# Side-chain swaps in a minibinder against a Caudoviricetes coil containing protein

The starting design was a 67-residue helical minibinder, and its target was a coil containing protein from unclassified Caudoviricetes.

Target sequence: METPKLPIHYRYYDTVCQTGVVIVEQKFYPIRETPCFYFVLGEFDYKLHVAGNDRSHHAKRVGKNSTRSKCYPTKELALNSFLIRKRKQAIHAKRALKQTEIILTNEELIKPENFKRVYGSKEVMIPAESHVSNNFVFD

Starting binder: QEKTPQEIFDESIQEEIEDSELYEYAYYGNEDLYDEIEDQINYYFYLYEQGEITDEELYELIKDLLF

The predicted pose of the binder on its target:
């Protein structure tokens, strides 16, 4: 086996059309490798780059040991990352819905006169069940 | 090729970026924000590689972006 070719990288994302959900495959083409990183171009920039228009300044840095990478050197890794993102998005969406429902079922409490200063901001508290606090999103 | 001190530094920064709360939020929950953050980080590293900013300046720009 001669010197191995640098791996094409993949990213999967979803979009919505009138008939359902479409999952799309993107390709990212490596132009440089270091011990810890690949440097990749999207298809448009890669075509320009190989045609002689240096697009190195558009390259994306991809860590070889990255756990939260934009793209991955195999389809399997990229699909696994996509599915993990969807699972976490589903958890976030469920919590956001619960939080919204708590607010909307207590609209009578949400009036300007009920906001009281707590430390540096004006707030009103709506008591809720403890399981609502388990959220994926960080501030 | 072997890891230089610079490669070790770059890998350490990448790990810190990915562990940040804002990066994780964007990565899993807000693709538009993730694209913005990713583009900005790539731009900062580009400037760094060109010698336009120092490693200390790179770190401060990333801290300002994510923390």

The binder lay across a surface rich in arginine and lysine. Its first helix ran from the target's Pro35, Cys36 and Phe37 to the loop spanning Asn65 to Lys70. Its second sat between that loop and the target helix carrying Arg85 and Lys88, while its third reached target Arg11, Arg32, Lys60, Arg61 and Lys70.

All structures and binding effects here were predicted by computer, not measured at the bench. Each variant was made from the best design so far, which I call the template.

## E18A+E21R

What E18A+E21R did to predicted binding was weaken it severely. Binder Glu18, in helix 1, had hydrogen bonded to target Ser66 and the backbone of Thr67 and Arg68, whereas Glu21 had no stable partner. The variant could not be placed reliably. Losing the carboxylate that held the loop is a plausible cause, though the added positive charge may also have mattered.

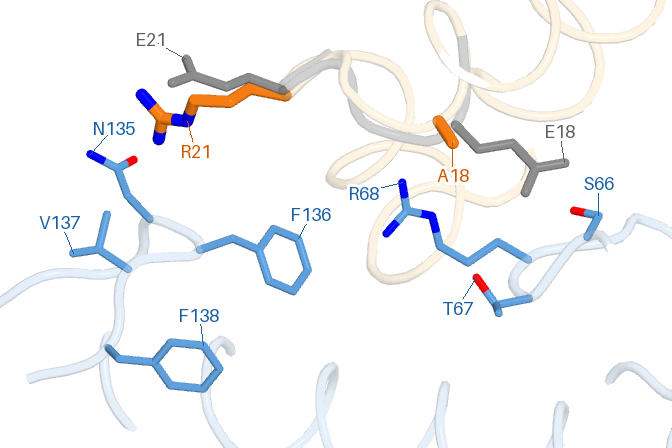
E18A+E21R with target Ser66, Thr67, Arg68 and Phe136, showing old side chains in gray, new ones in orange and target residues in blue. Throughout, dashed lines are the polar contacts of just the one model drawn; the text goes by what most predictions agree on, which may be fewer bonds.

## Y28L

With Y28L, predicted binding deteriorated relative to the template. In helix 2, Tyr28 had rested against target Arg68, Arg85, Lys88 and Phe136. Leucine kept all but Arg68, and binder Glu18 lost its bond to the target's Thr67 backbone. The shorter side chain probably covered this patch less well.

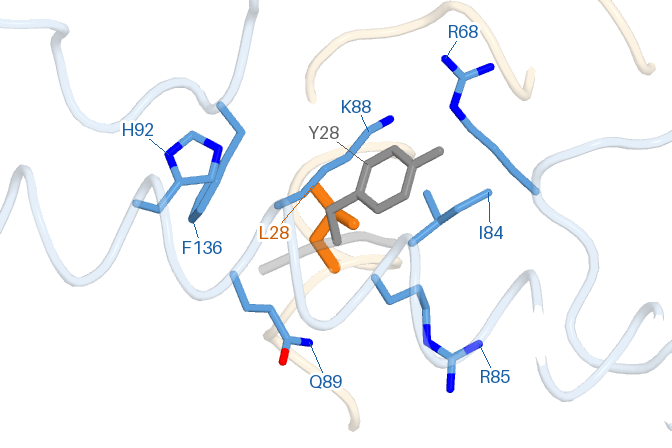
Y28L among target Arg68, Arg85, Lys88 and Phe136.

## D19K+E49K

After D19K+E49K, the complex was expected to form less readily. Binder Asp19 had made a salt bridge with target Arg68, and binder Glu49 with target Arg32. Neither lysine found a lasting partner, and binder Glu18 and Asn42 also lost contacts. Charge reversal likely suited this basic surface poorly, though the swaps cannot be judged separately.

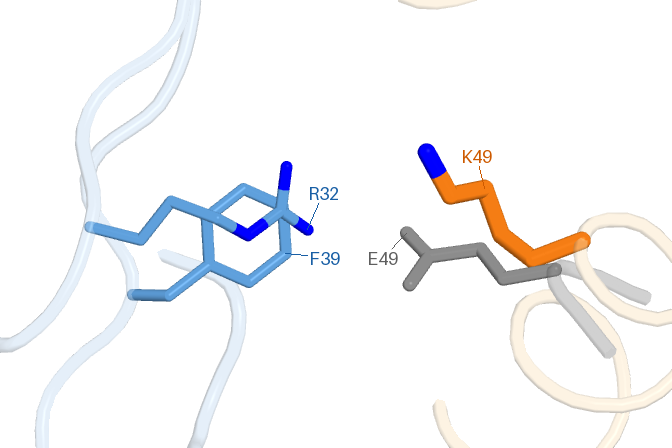
E49K with target Arg32 and Phe39.

## E21M+N42Y

For E21M+N42Y, the direction of predicted binding was steeply downward. Binder Asn42, in helix 3, had hydrogen bonded to the backbone of target Arg61, while Glu21 had no consistent contact. Tyrosine may have been too bulky so close to the target's main chain, but no trustworthy pose emerged to support that.

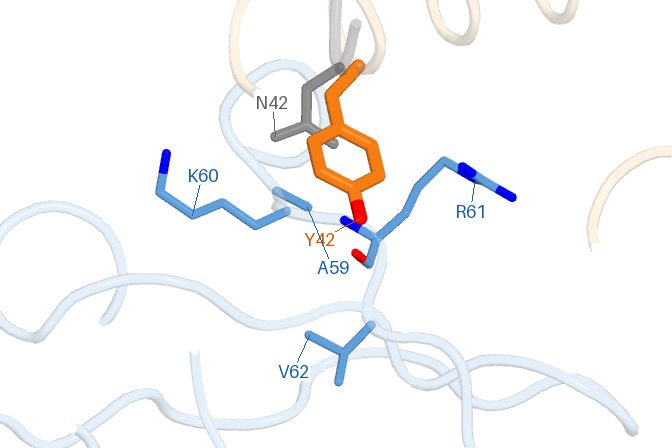
N42Y laid onto the template's pose, with target Ala59, Lys60, Arg61 and Val62.

## E11M

E11M, placed in the template, shifted modelled binding very unfavorably. Binder Glu11 had touched target Cys36 and hydrogen bonded to Asn65. With methionine, the binder's position became uncertain. The site may prefer a polar or acidic tip, although the old contacts alone hardly explain so large a drop.

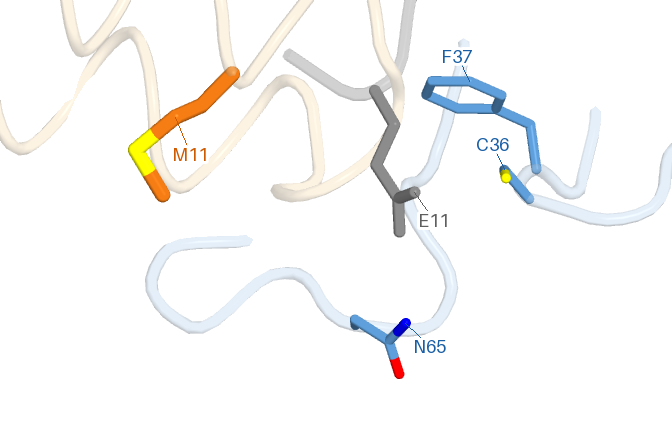
E11M laid onto the template's pose, with target Cys36, Phe37 and Asn65.

## E11V+Y28K

The predicted effect of E11V+Y28K was to weaken binding. Val11 sat against target Cys36 and Phe37 but could not bond to Asn65. Lys28 left the tyrosine's largely basic patch for target His92, perhaps through charge repulsion. The whole binder shifted, gaining some contacts while its Glu18 and Asp19 loosened their hold around target Arg68.

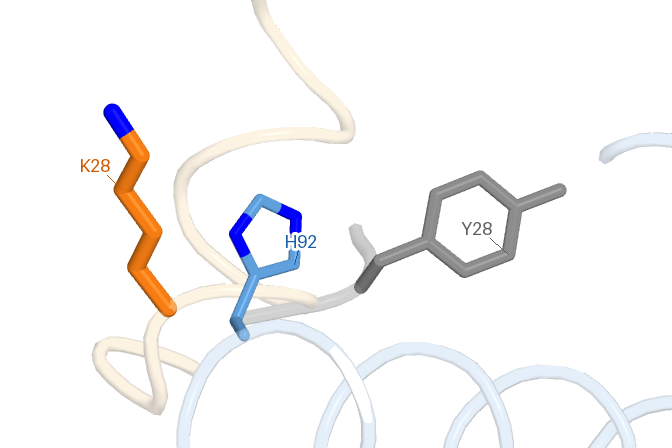
Y28K with target His92, the old binder laid onto the new pose.

## Y27H+N42Q

With Y27H+N42Q, computed binding fell below the template's. Binder Tyr27 had nestled against target Arg68, Ser69 and Arg85 and hydrogen bonded to Tyr72 and Ser81. Histidine bonded to the target loop's backbone but no longer reached Tyr72 or Ser81, and lost the packing against Ser69. Gln42 kept the bond to target Arg61 and added packing, so I suspect the smaller ring, though it was not tested alone.

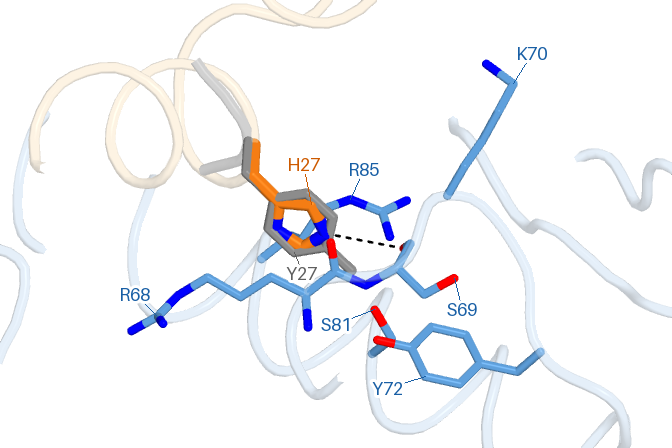
Y27H with target Arg68, Ser69, Tyr72, Ser81 and Arg85.

## E18S

Once the binder carried E18S, its complex was predicted to form less readily. Of Glu18's network with target Ser66, Thr67 and Arg68, only the bond from its own backbone to Arg68 survived. Binder Gln1, Glu7 and Glu11 lost contacts too. Serine was presumably too short to replace a glutamate that helped seat the whole of helix 1.

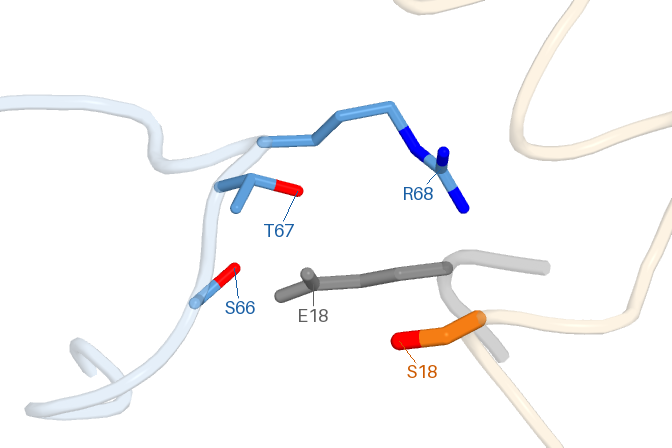
E18S beside target Ser66, Thr67 and Arg68.

## E11L+Y27F

E11L+Y27F sent predicted binding sharply downward. The swaps removed the carboxylate that had bonded to target Asn65 and the hydroxyl near target Tyr72 and Ser81, and no dependable pose remained. The resemblance to E11M suggests that a hydrophobic residue at binder position 11 was the trouble, without proving it.

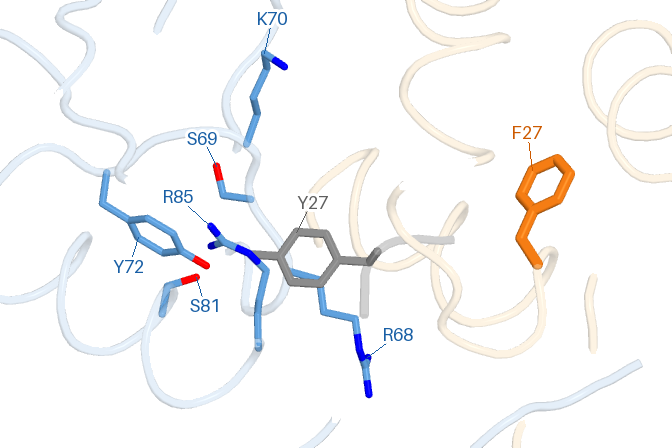
Y27F laid onto the template's pose, with target Arg68, Tyr72, Ser81 and Arg85.

## Y27F+E38D

Y27F+E38D left modelled binding about where it was, so the starting design remained the template. Phe27 gave up the tyrosine's hydrogen bonds but still lay against target Arg68, Ser69 and Arg85. In helix 3, Glu38 had only grazed target Arg61, whereas Asp38 took over binder Asp39's salt bridge to target Lys60. Unless that compensated for a loss, the ring at 27 mattered more than its hydroxyl.

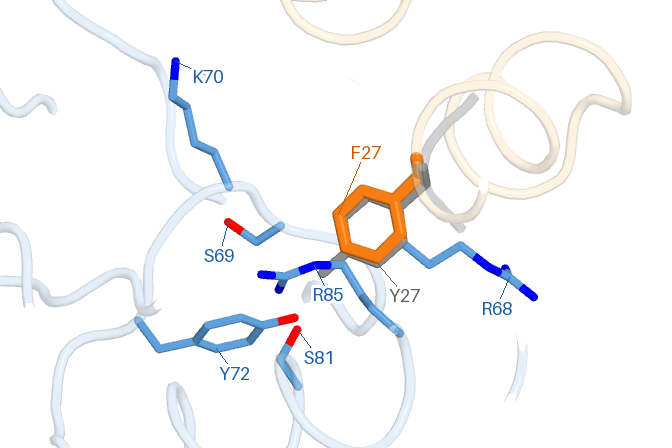
Y27F with target Arg68, Ser69, Tyr72, Ser81 and Arg85.

## E7D+E38D

What E7D+E38D did to predicted binding was strengthen it, and this variant became the template. Both swaps shortened an acid while keeping its charge. Binder Glu7 had hydrogen bonded to target Thr34 and the Cys36 backbone, but Asp7 kept only the packing against Pro35. Asp38 merely brushed target Lys60 and Lys70. These contacts do not explain the gain, and neither swap can take sole credit.

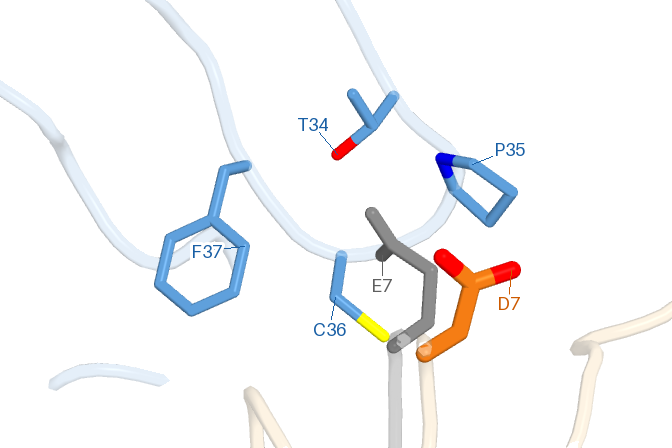
E7D with target Thr34, Pro35, Cys36 and Phe37.

## Y34F

With Y34F, predicted binding held steady, and the swap was not kept. Binder Tyr34, in helix 3, had leaned on target Lys70 and hydrogen bonded to its backbone. Phenylalanine preserved the packing, and binder Tyr25 picked up target Phe138. The hydroxyl appeared dispensable.

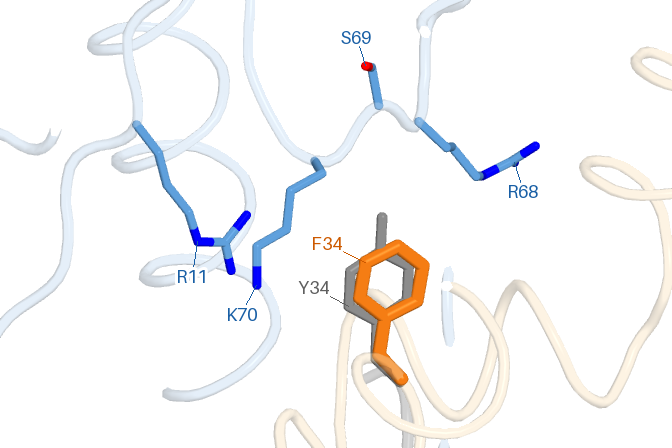
Y34F with target Arg11, Arg68, Ser69 and Lys70.

## Y27Q+Y34F

After Y27Q+Y34F, the complex was expected to form far less readily. Phe34 still met target Lys70, but Gln27 replaced all of the tyrosine's contacts with a bond to the backbone of target Arg68. Binder Tyr23, Glu24 and Tyr28 each lost a contact with that arginine as well. Since Y34F alone had been neutral, the missing ring at 27 was the likely cause, apparently unsettling its neighbors in helix 2.

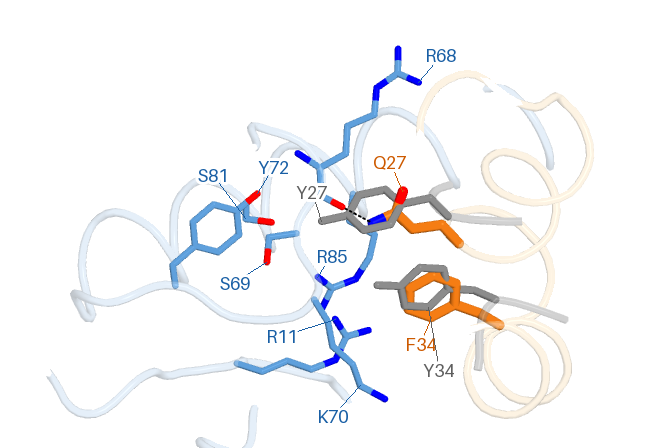
Y27Q+Y34F with target Arg68, Ser69, Lys70, Tyr72 and Arg85.

## E2Q+D7S

For E2Q+D7S, computed binding moved downward. Gln2, in the binder's opening loop, lost the glutamate's faint touch on target Pro35. Ser7 traded the aspartate's packing on that proline for a glancing contact with target Cys36, which binder Lys3 no longer reached. Both swaps also removed a negative charge, so looser packing and weaker attraction are each possible reasons.

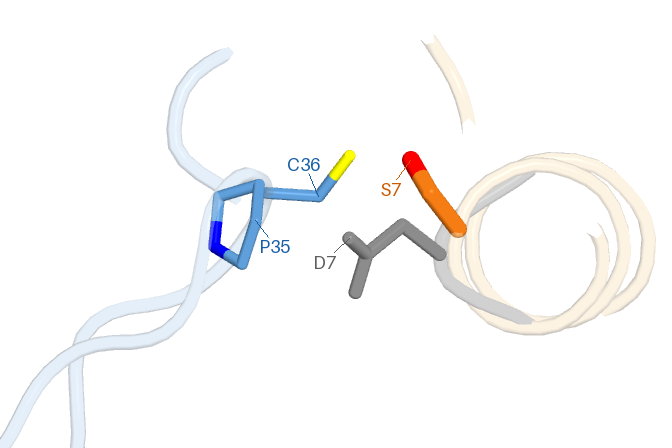
D7S beside target Pro35 and Cys36.

## D10A

D10A shifted predicted binding favorably and was carried into the template. Like the aspartate, Ala10 lay against target Phe37. Nearby, binder Asp7 exchanged its contact with target Pro35 for hydrogen bonds to Thr34 and the Cys36 backbone, while binder Gln14 let go of target Phe37 and Arg61. A methyl group probably suited the aromatic ring better than a carboxylate, which is costly to strip of water.

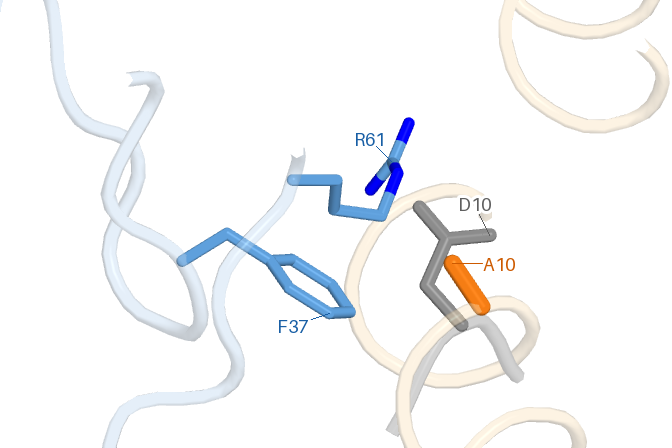
D10A with target Phe37 and Arg61.

## Q14K+Y28D

Q14K+Y28D left predicted binding essentially as it was, and neither swap was retained. Binder Gln14 had no regular partner by now, while Lys14 reached target Phe37 and the Arg61 backbone. Asp28 gave up the tyrosine's contacts with target Arg68, Ile84 and Arg85 but formed a salt bridge with Lys88. Other contacts went too, including binder Glu11's bond to target Asn65. Gains and losses may have cancelled.

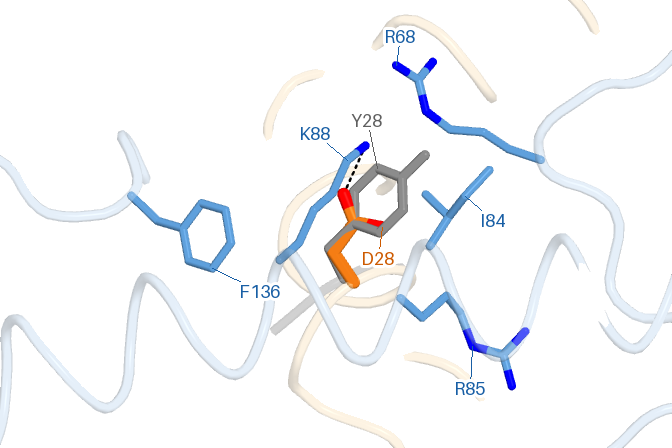
Y28D with target Arg68, Ile84, Arg85 and Lys88.

## G29H+Y48W

With G29H+Y48W, modelled binding improved, making this the new template. Neither original residue had engaged the target consistently. His29 settled against target Lys88 and His92, extending the footprint of helix 2, while Trp48 in helix 3 only skimmed target Arg61. The backbone of binder Tyr28 also gained a bond to target Gln89. The contacts point toward histidine as the larger contributor, but the swaps were never separated.

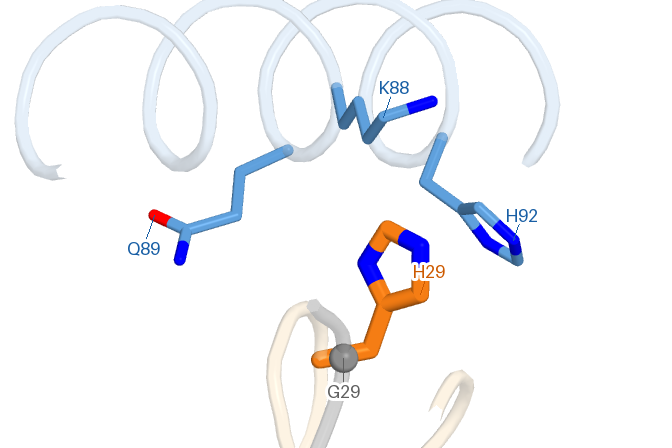
G29H with target Lys88, Gln89 and His92.

## Y27F+Y34F

After Y27F+Y34F, the complex was predicted to form about as readily, and the template stayed unchanged. Both positions lost their hydrogen bonds, yet Phe27 remained against target Arg68, Ser69 and Arg85, and Phe34 against target Lys70. This again suggested that the rings did most of the work.

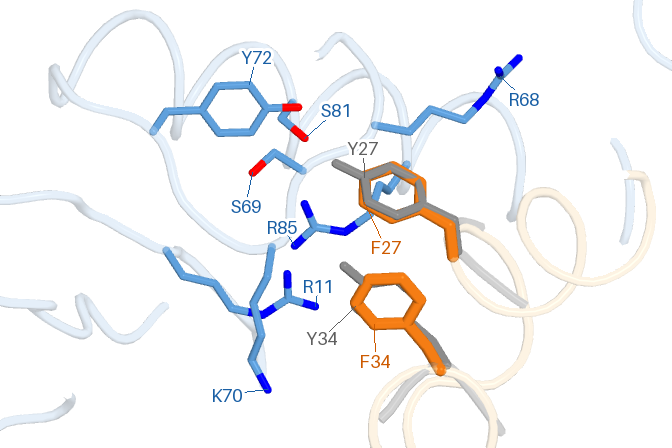
Y27F+Y34F with target Arg68, Ser69, Lys70, Tyr72 and Arg85.

## The resulting design

The best design overall carried E7D+D10A+G29H+E38D+Y48W. Its predicted binding was far better than the starting design's, and its interface was modelled with confidence. In that complex, binder Asp38 formed a salt bridge with target Lys60.

Final binder: QEKTPQDIFAESIQEEIEDSELYEYAYYHNEDLYDEIDDQINYYFYLWEQGEITDEELYELIKDLLF

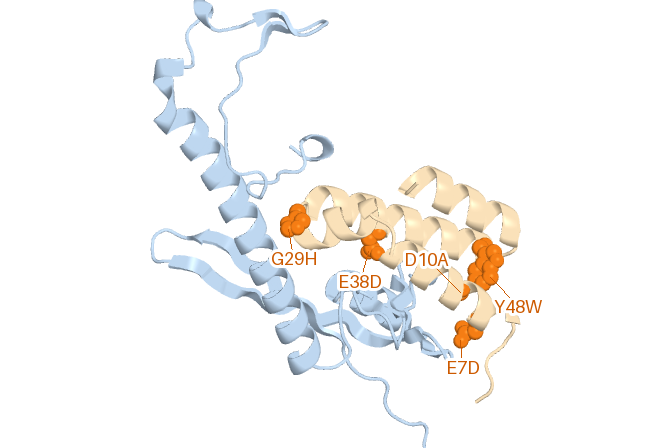
The whole final complex, with the target in pale blue, the binder in pale orange and the side chains that differ from the start as orange spheres.

## What this target wants from a binder

The predictions favored a firm hold on the target loop around Arg68. That meant glutamate at binder position 18, long enough to bond to the loop's backbone, and a six-membered aromatic ring at 27. Phenylalanine could stand in for tyrosine at 27 and 34. At 28, tyrosine did better than leucine, while aspartate was tolerated alongside Q14K.

Near target Cys36 and Phe37, they favored glutamate at binder position 11 and a small nonpolar alanine at 10. Shorter acids at 7 and 38 helped as a pair, as did histidine at 29 with tryptophan at 48.

The changes to avoid, by these predictions, were shortening Glu18, putting a hydrophobic residue at 11, and using glutamine or histidine at 27. Variants with lysines at 19 and 49, lysine at 28, serine at 7 or tyrosine at 42 also fared poorly, though much of this evidence came from paired swaps. Overall, the favored binder stayed acidic toward the target's basic and polar groups and laid aromatic rings along its arginine and lysine side chains.